Client: How can a small helical binder grip a surface that mixes acidic side chains, an arginine and greasy patches? The target is a nucleotidyltransferase domain-containing protein from Micrococcaceae.

Target sequence: MIQAAKGTDLFIEFLSQRIGLWPLSPLQVTLFGSAARGDMGNRSDIDLLFIIPDGASDDLYERIADLAVEAYGLTGNDVRPMTYEAAEVHVAPIFDSITSEGIHVYGDEGWLRRRLAGKTAA

Starting 65-residue minibinder: PSEEIFRRIDEIKSENLDIFMEGVKALREFLEAQGVSEEDSEEALKAFKVGIMKGQRATLRELMR

Folding the sequences together gives this model.
Amino acid sequence: MIQAAKGTDLFIEFLSQRIGLWPLSPLQVTLFGSAARGDMGNRSDIDLLFIIPDGASDDLYERIADLAVEAYGLTGNDVRPMTYEAAEVHVAPIFDSITSEGIHVYGDEGWLRRRLAGKTAA
Amino acid sequence: PSEEIFRRIDEIKSENLDIFMEGVKALREFLEAQGVSEEDSEEALKAFKVGIMKGQRATLRELMR
């Protein structure tokens, strides 16, 4: 499905470019869930993982929320920014799923994988 | 920390996102119906959005009790 893949790529590019304009950067942003598996229908939720620095200001949280509202307005799909400060990230099924099927959007693509490997080795 | 605690934290974040878009819409509509100024409305919406992103639903529930 070349058409559906192009739509996903354009949406990822939109998100990445908008996040790149922020004065403060997330550590990693990853698309996951049904959208990452290719279910970008008009009723599919769009799940996004945001990993952000510890002690992030309210400004960064508001920008994440506003990006989700903007993306909802553009796509018609609910956008769900699951947000974690770096210290909150732990071994859990959601992160295993994201590591296995997630599509990279912004930041350090390896951050989550390295964090989980450190927790498992400990 | 137990796996149950971490799992519950993840669930709370997900539950907050279930109400996020509808909550923004409902709060905006309520403030407009009450005649709240645009400036005060945006301040209230910011607090709601930030609280949702931070997982502060328990505090909001207590205030709305």

Consultant: It has to balance charge pairing against nonpolar contact. All structures and binding outcomes here are computed, not measured. Each mutant is compared with the current lead, initially the starting design.

Client: The binder's Phe6 touches the target's His90, and its Phe20 touches Ala65 and Pro81. Do Phe6→Gln and Phe20→Met together impair binding?

Consultant: Yes, predicted binding is impaired. Gln6 finds no steady partner, Met20 keeps only Ala65, and the binder shifts, losing its Asp10 hydrogen bonds to the target's Tyr84 and His90. Lost nonpolar contact may be responsible.

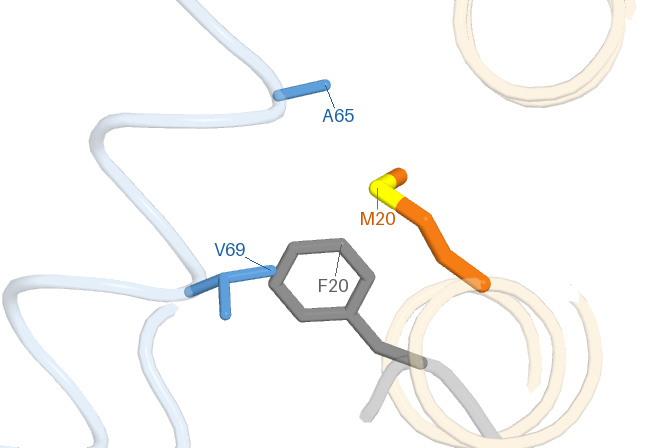
Phe20→Met near Ala65 and Val69, poses overlaid, with the old side chain gray, the new orange and target residues blue. In every panel, a dashed line is a polar contact in that particular model; the text goes by what most predictions agree on, which may be fewer bonds.

Client: The binder's Glu15 has no steady target contact. Is Glu15→Arg tighter, looser or the same?

Consultant: Looser, by prediction. No reliable pose emerges, so contacts cannot explain why.

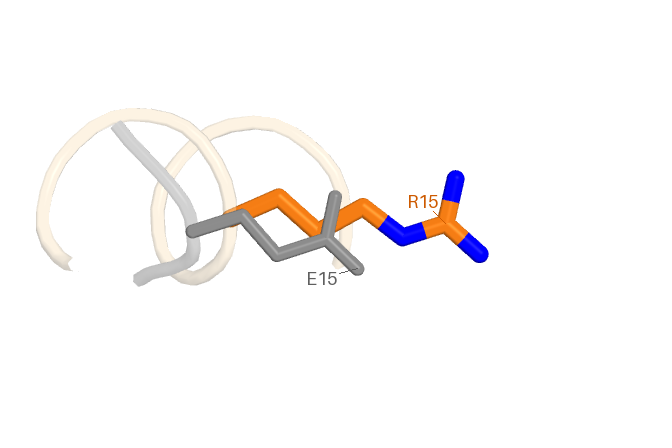
Glu15→Arg, with no target residue nearby.

Client: Leu17 lies against the target's Arg80, Pro81 and Met82, while the binder's Arg61 has no steady partner. How would Leu17→Phe with Arg61→Lys fare?

Consultant: Likely on par with the current lead. In a shifted pose, Phe17 meets the target's Tyr72, Asp78, Val79 and Arg80, and Lys61 pairs with Glu88. Lost contacts with Tyr84 and His90 may offset these gains.

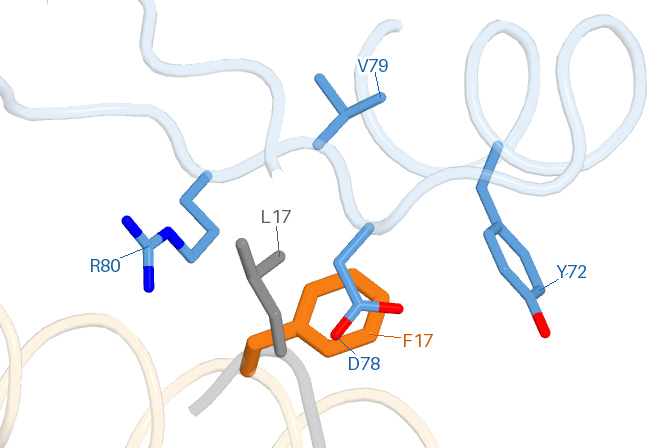
Leu17→Phe near Tyr72, Asp78, Val79 and Arg80, poses overlaid.

Client: Again, Phe6 touches the target's His90, and Phe20 its Ala65 and Pro81. Do Phe6→Leu and Phe20→Met impair binding?

Consultant: No, they improve predicted binding, and this mutant becomes the current lead. The binder shifts: Leu6 meets the target's Ile94, Met20 keeps Ala65, and the binder's Asp10 and Lys13 form salt bridges with Arg80 and Asp47, respectively. Only position 6 differs from the glutamine mutant, suggesting that a hydrophobic side chain matters there.

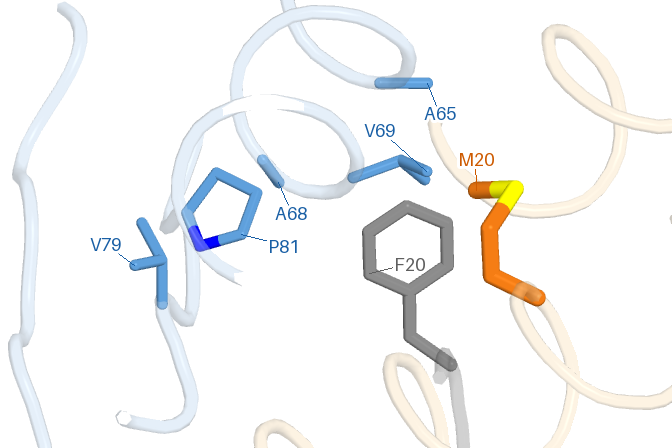
Phe20→Met near Ala65, Ala68, Val69, Val79 and Pro81.

Client: Met64 touches the target's Ile94 and makes a backbone hydrogen bond to His90. Your verdict on Met64→Tyr?

Consultant: Much looser, as modelled. Both contacts survive, but the binder's Gln56 loses its hydrogen bond to the target's Pro81 backbone. Perhaps the rigid ring disturbs how the second helix sits.

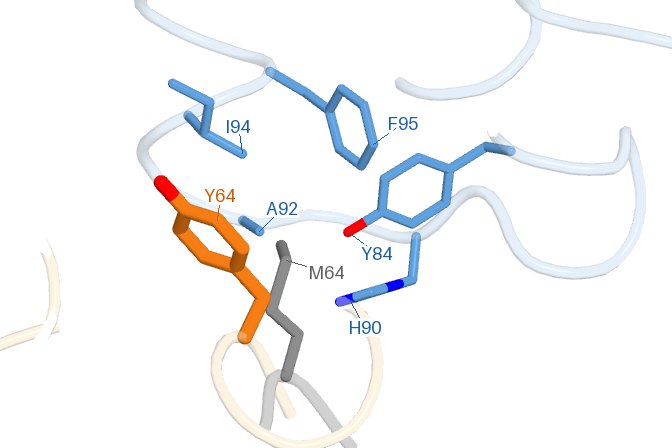
Met64→Tyr near Tyr84, His90, Ala92, Ile94 and Phe95.

Client: Asp10 pairs with the target's Arg80, close to Asp47, and Leu17 now touches Asp78. How would Asp10→Lys with Leu17→Phe fare?

Consultant: Likely far worse. Phe17 reaches the target's Tyr72, Asp78 and Val79, but Lys10 only grazes Arg80, and the binder's Gln56 loses its hydrogen bond. Trading a salt bridge for like charges is a plausible cause, though neither mutation is isolated.

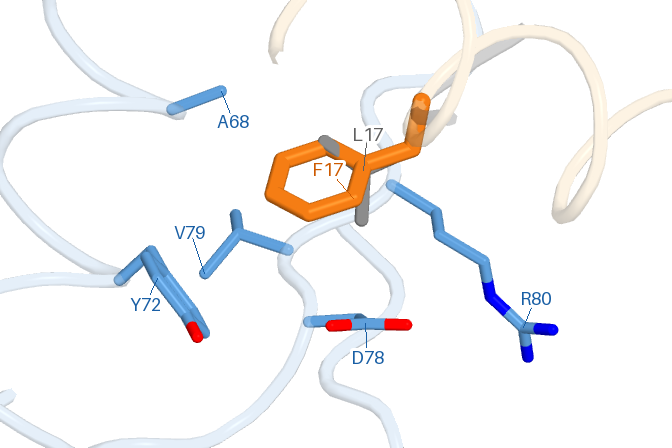
Leu17→Phe near Ala68, Tyr72, Asp78, Val79 and Arg80.

Client: Gln56 hydrogen-bonds to the target's Pro81 backbone. Does Gln56→His impair binding?

Consultant: Yes, severely in the prediction. His56 has no steady partner, the pose shifts, and the binder's Leu6 and Asp10 lose Ile94 and Arg80. Glutamine's flexible amide probably reaches a backbone group that the ring cannot.

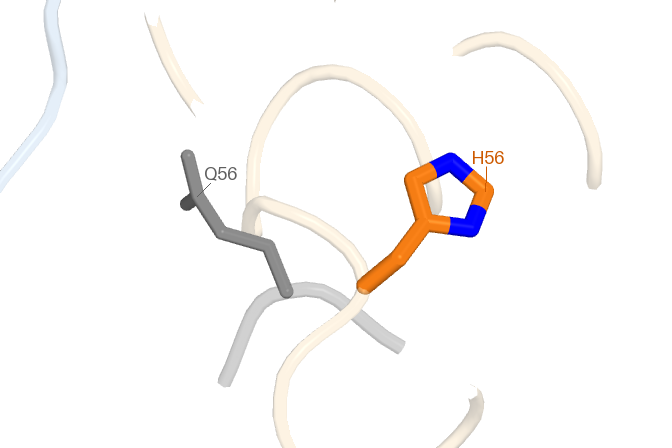
Gln56→His, poses overlaid, with no target residue nearby.

Client: Leu17 touches the target's Asp78. Lys46 lies along Asp58, Asp59 and Glu62, forming a salt bridge with Asp59. What is the verdict on Leu17→Pro with Lys46→Leu?

Consultant: Predicted looser. The binder sits differently, and neither new residue holds a contact. Proline tends to break helices and leucine cannot pair with acids, so either could be responsible.

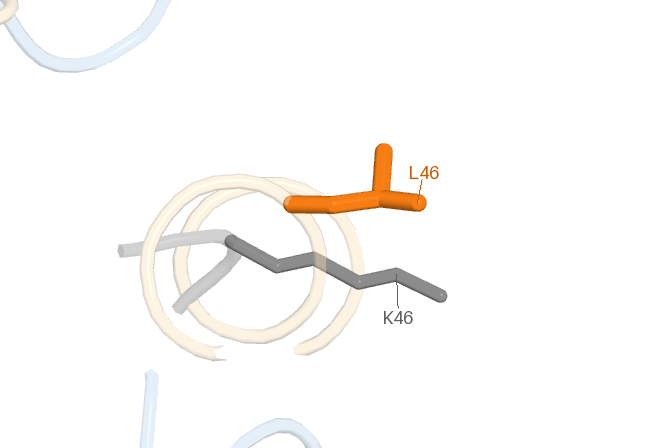
Lys46→Leu, poses overlaid, with no target residue nearby.

Client: Arg57 hydrogen-bonds to the target's Tyr61, touches Glu85 and pairs with Glu88. How would Arg57→Ile fare?

Consultant: Likely far worse, with no trustworthy pose. A short, nonpolar side chain offers neither hydrogen bond nor charge, which suggests that arginine is an anchor.

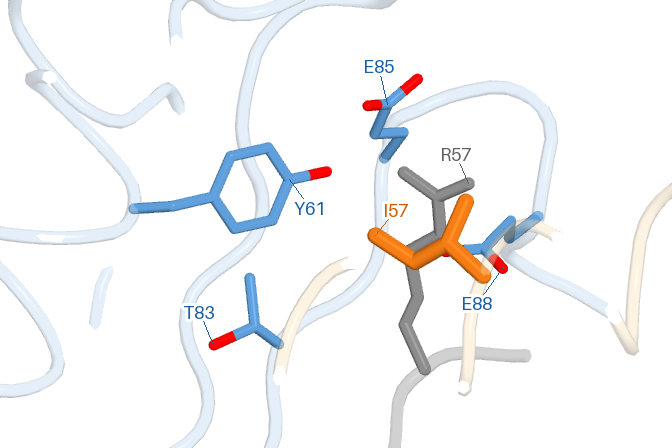
Arg57→Ile near Tyr61, Thr83, Glu85 and Glu88.

Client: Lys13 pairs with the target's Asp47 and lies against Met82 and the positively charged Arg80. Does Lys13→Leu impair binding?

Consultant: No, predicted binding improves, and this becomes the current lead. Leu13 retains Arg80 and Met82, while the binder's Asp10 gains a backbone hydrogen bond with Arg80 and its Ser14 loses a hydrogen bond there. Removing repulsion while keeping nonpolar contact apparently outweighs the lost salt bridge.

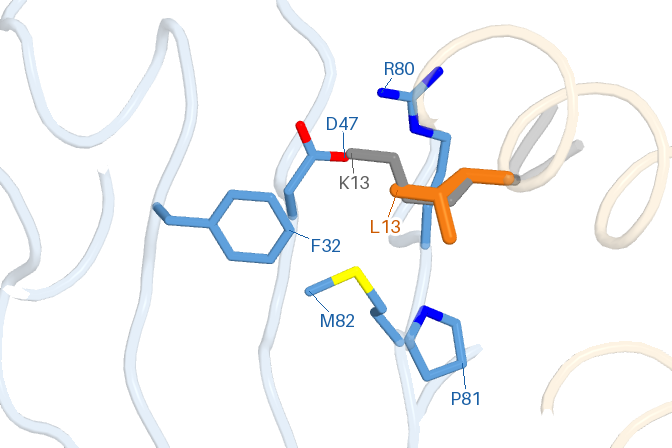
Lys13→Leu near Phe32, Asp47, Arg80, Pro81 and Met82.

Client: The binder's Arg61 now forms a salt bridge with the target's Glu88. Is Arg61→Lys tighter, looser or the same?

Consultant: About the same, as computed, so arginine stays. Lysine keeps the bridge, and either positive group seems adequate.

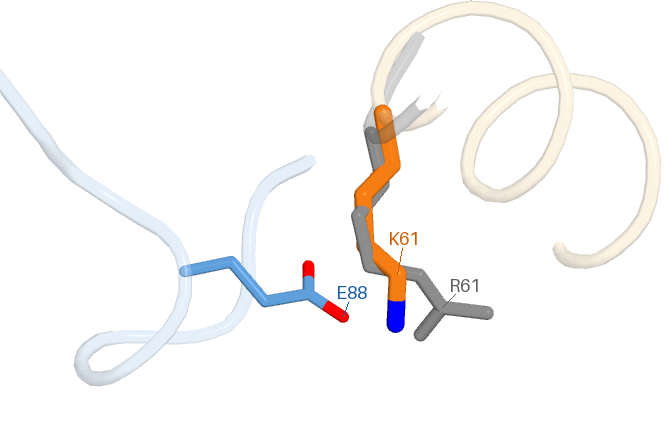
Arg61→Lys beside Glu88.

Client: Leu13 touches the target's Arg80 and Met82, and Gln56 bonds to its Pro81 backbone. How would Leu13→Lys with Gln56→Asn fare?

Consultant: Likely far worse. Lys13 keeps only Met82, Asn56 has no steady partner, and the shifted first helix leaves the target's Pro93 and Ile94. Lysine reverses an earlier gain, and asparagine may be too short, but their shares cannot be separated.

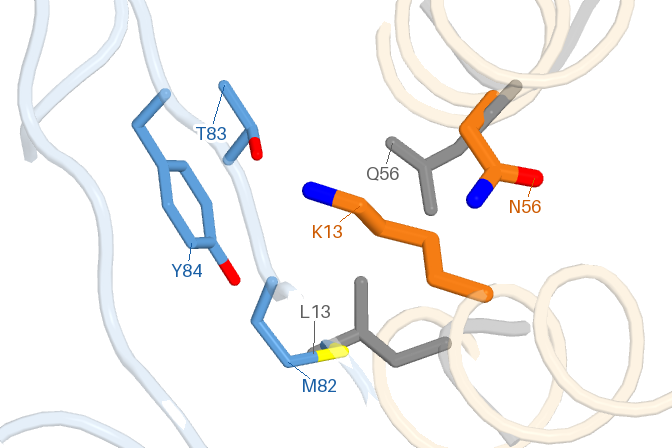
Leu13→Lys and Gln56→Asn with Met82, Thr83 and Tyr84, poses overlaid.

Client: Lys54 pairs with the target's Asp58 and rests against Tyr61. Does Lys54→Phe impair binding?

Consultant: Yes, modelled binding is impaired. The ring keeps Tyr61 but gives up the salt bridge, and the binder's Met53 loses contact with Pro81. Lysine probably suits this spot by offering both a hydrocarbon stem and a charged tip.

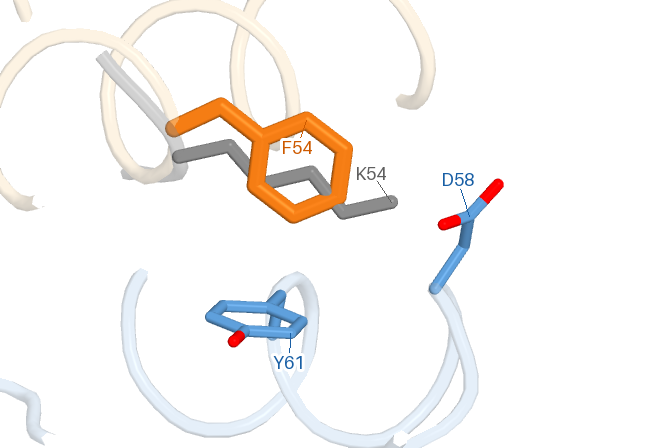
Lys54→Phe near Asp58 and Tyr61.

Client: Lys46 meets the target's Asp58, Asp59 and Glu62, and Gln56 its Pro81 backbone. Your verdict on Lys46→Leu with Gln56→Arg?

Consultant: Predicted much looser, with no dependable pose. Removing two polar anchors may explain it, though neither mutation can be blamed alone.

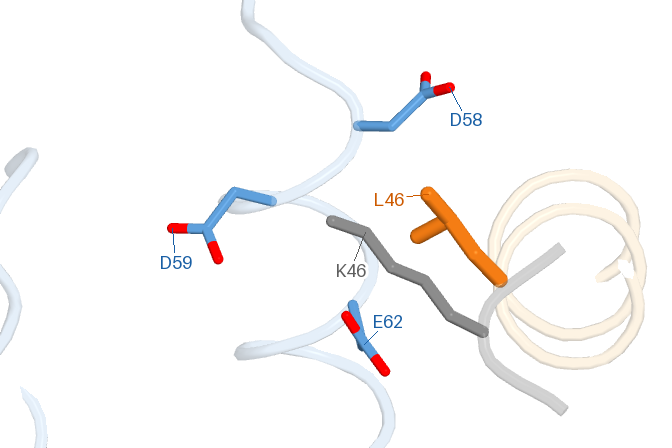
Lys46→Leu near Asp58, Asp59 and Glu62.

Client: Lys46 pairs with the target's Asp59 in that acidic cluster. How would Lys46→Glu alone fare?

Consultant: Likely worse. The salt bridge disappears, and Glu46 sits against the target's Glu62, presumably replacing attraction with repulsion.

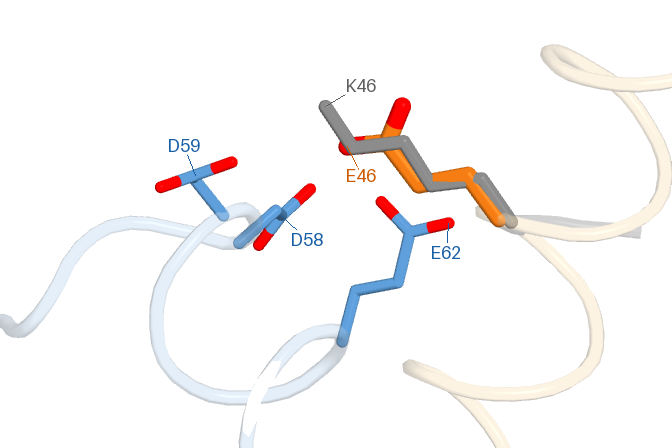
Lys46→Glu near Asp58, Asp59 and Glu62.

Client: Leu13 rests against the target's Arg80 and Met82. Does Leu13→Tyr impair binding?

Consultant: Yes, predicted binding falls sharply. Tyr13 keeps Arg80 but trades Met82 for Pro81, and the binder's Ser2, Leu6 and Ile9 lose their hold on Pro93 and Ile94. The bulky ring may pry the first helix away.

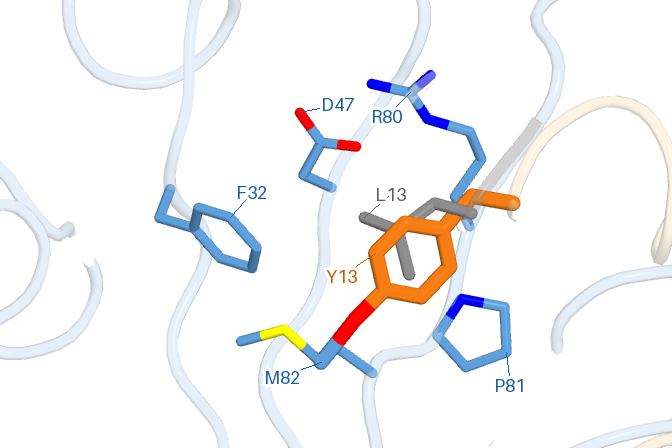
Leu13→Tyr near Phe32, Asp47, Arg80, Pro81 and Met82.

Client: Glu15 still has no steady partner, and Leu17 touches the target's Asp78 and Arg80. Is Glu15→Arg with Leu17→Tyr tighter, looser or the same?

Consultant: About the same in the prediction, so neither is kept. Tyr17 adds the target's Val79, while Arg15 makes no lasting contact. The earlier cost of Arg15 may depend on context, or be masked here.

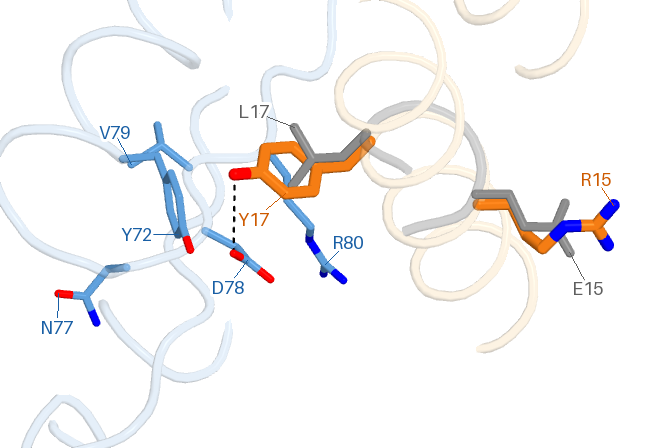
Leu17→Tyr with Glu15→Arg, shown with Tyr72, Asn77, Asp78, Val79 and Arg80.

Client: Leu6 touches the target's Ile94, and Leu17 its Asp78 and Arg80. How would Leu6→Phe with Leu17→Phe fare?

Consultant: Likely better, and this becomes the current lead. Phe6 spans the target's Pro93 and Ile94, and Phe17 adds Tyr72, although the binder's Asp10 loses its backbone hydrogen bond with Arg80. Broader nonpolar contact probably helps, but the credit belongs to the pair, since earlier Phe17 mutants showed no gain.

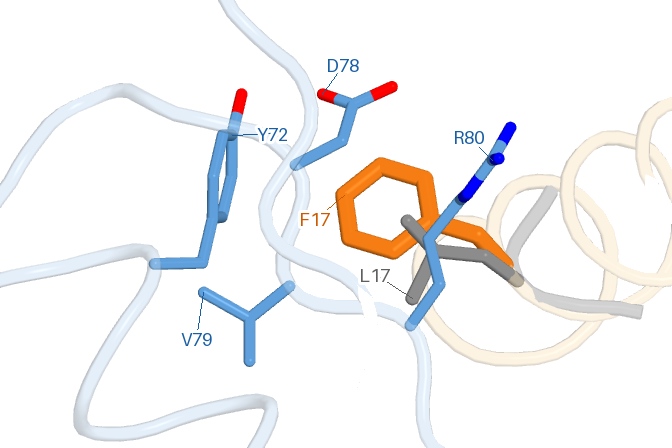
Leu17→Phe near Tyr72, Asp78, Val79 and Arg80.

Client: Ser14 only brushes the target's Arg80. Does Ser14→Asp impair binding?

Consultant: No; predicted binding is left intact, and serine stays. Asp14 lies near the target's similarly charged Asp78, while the binder's Phe17 gains Val79. These effects may be small or may cancel.

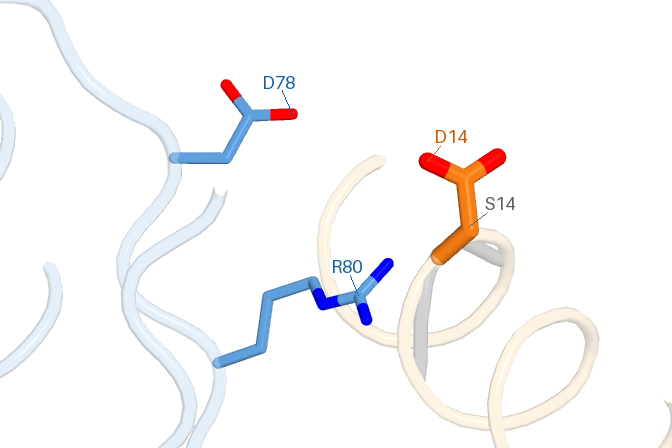
Ser14→Asp near Asp78 and Arg80.

Client: Which design comes out best overall?

Consultant: The one carrying Lys13→Leu, Leu17→Phe and Phe20→Met, with position 6 back at phenylalanine. It is predicted to bind far better than the start, with a confidently modelled interface.

Final sequence: PSEEIFRRIDEILSENFDIMMEGVKALREFLEAQGVSEEDSEEALKAFKVGIMKGQRATLRELMR

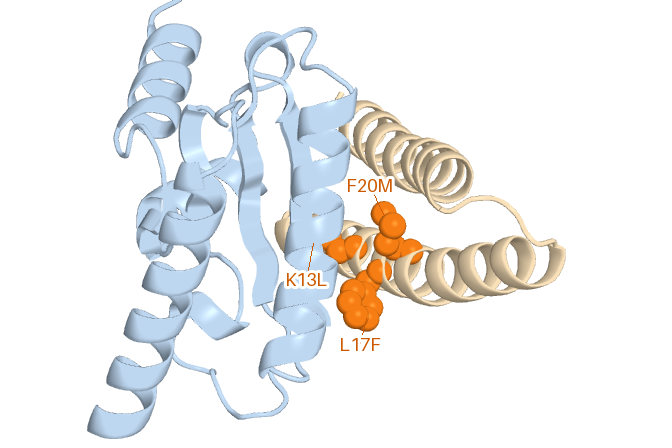
The final complex, with target pale blue, binder pale orange and side chains differing from the start as orange spheres.

Client: So what does this target want from a binder?

Consultant: On the first helix, the predictions favor mostly nonpolar side chains: phenylalanine or leucine at 6 against the target's Pro93 and Ile94, leucine at 13 against Arg80 and Met82, and Phe17, together with Phe6, reaching Tyr72. Asp10 supplies a charge partner for the target's Arg80.

On the second helix, they favor positive charges facing the target's acids: Lys46 for Asp59, Lys54 for Asp58, Arg57 for Glu85 and Glu88, and arginine or lysine at 61 for Glu88. They also favor Gln56 for the target's Pro81 backbone and Met64 against Ile94.

They disfavor glutamine at 6, tyrosine at 13 or 64, positive charge crowding the target's Arg80, replacing Gln56, and removing or reversing the charges at 46, 54 and 57.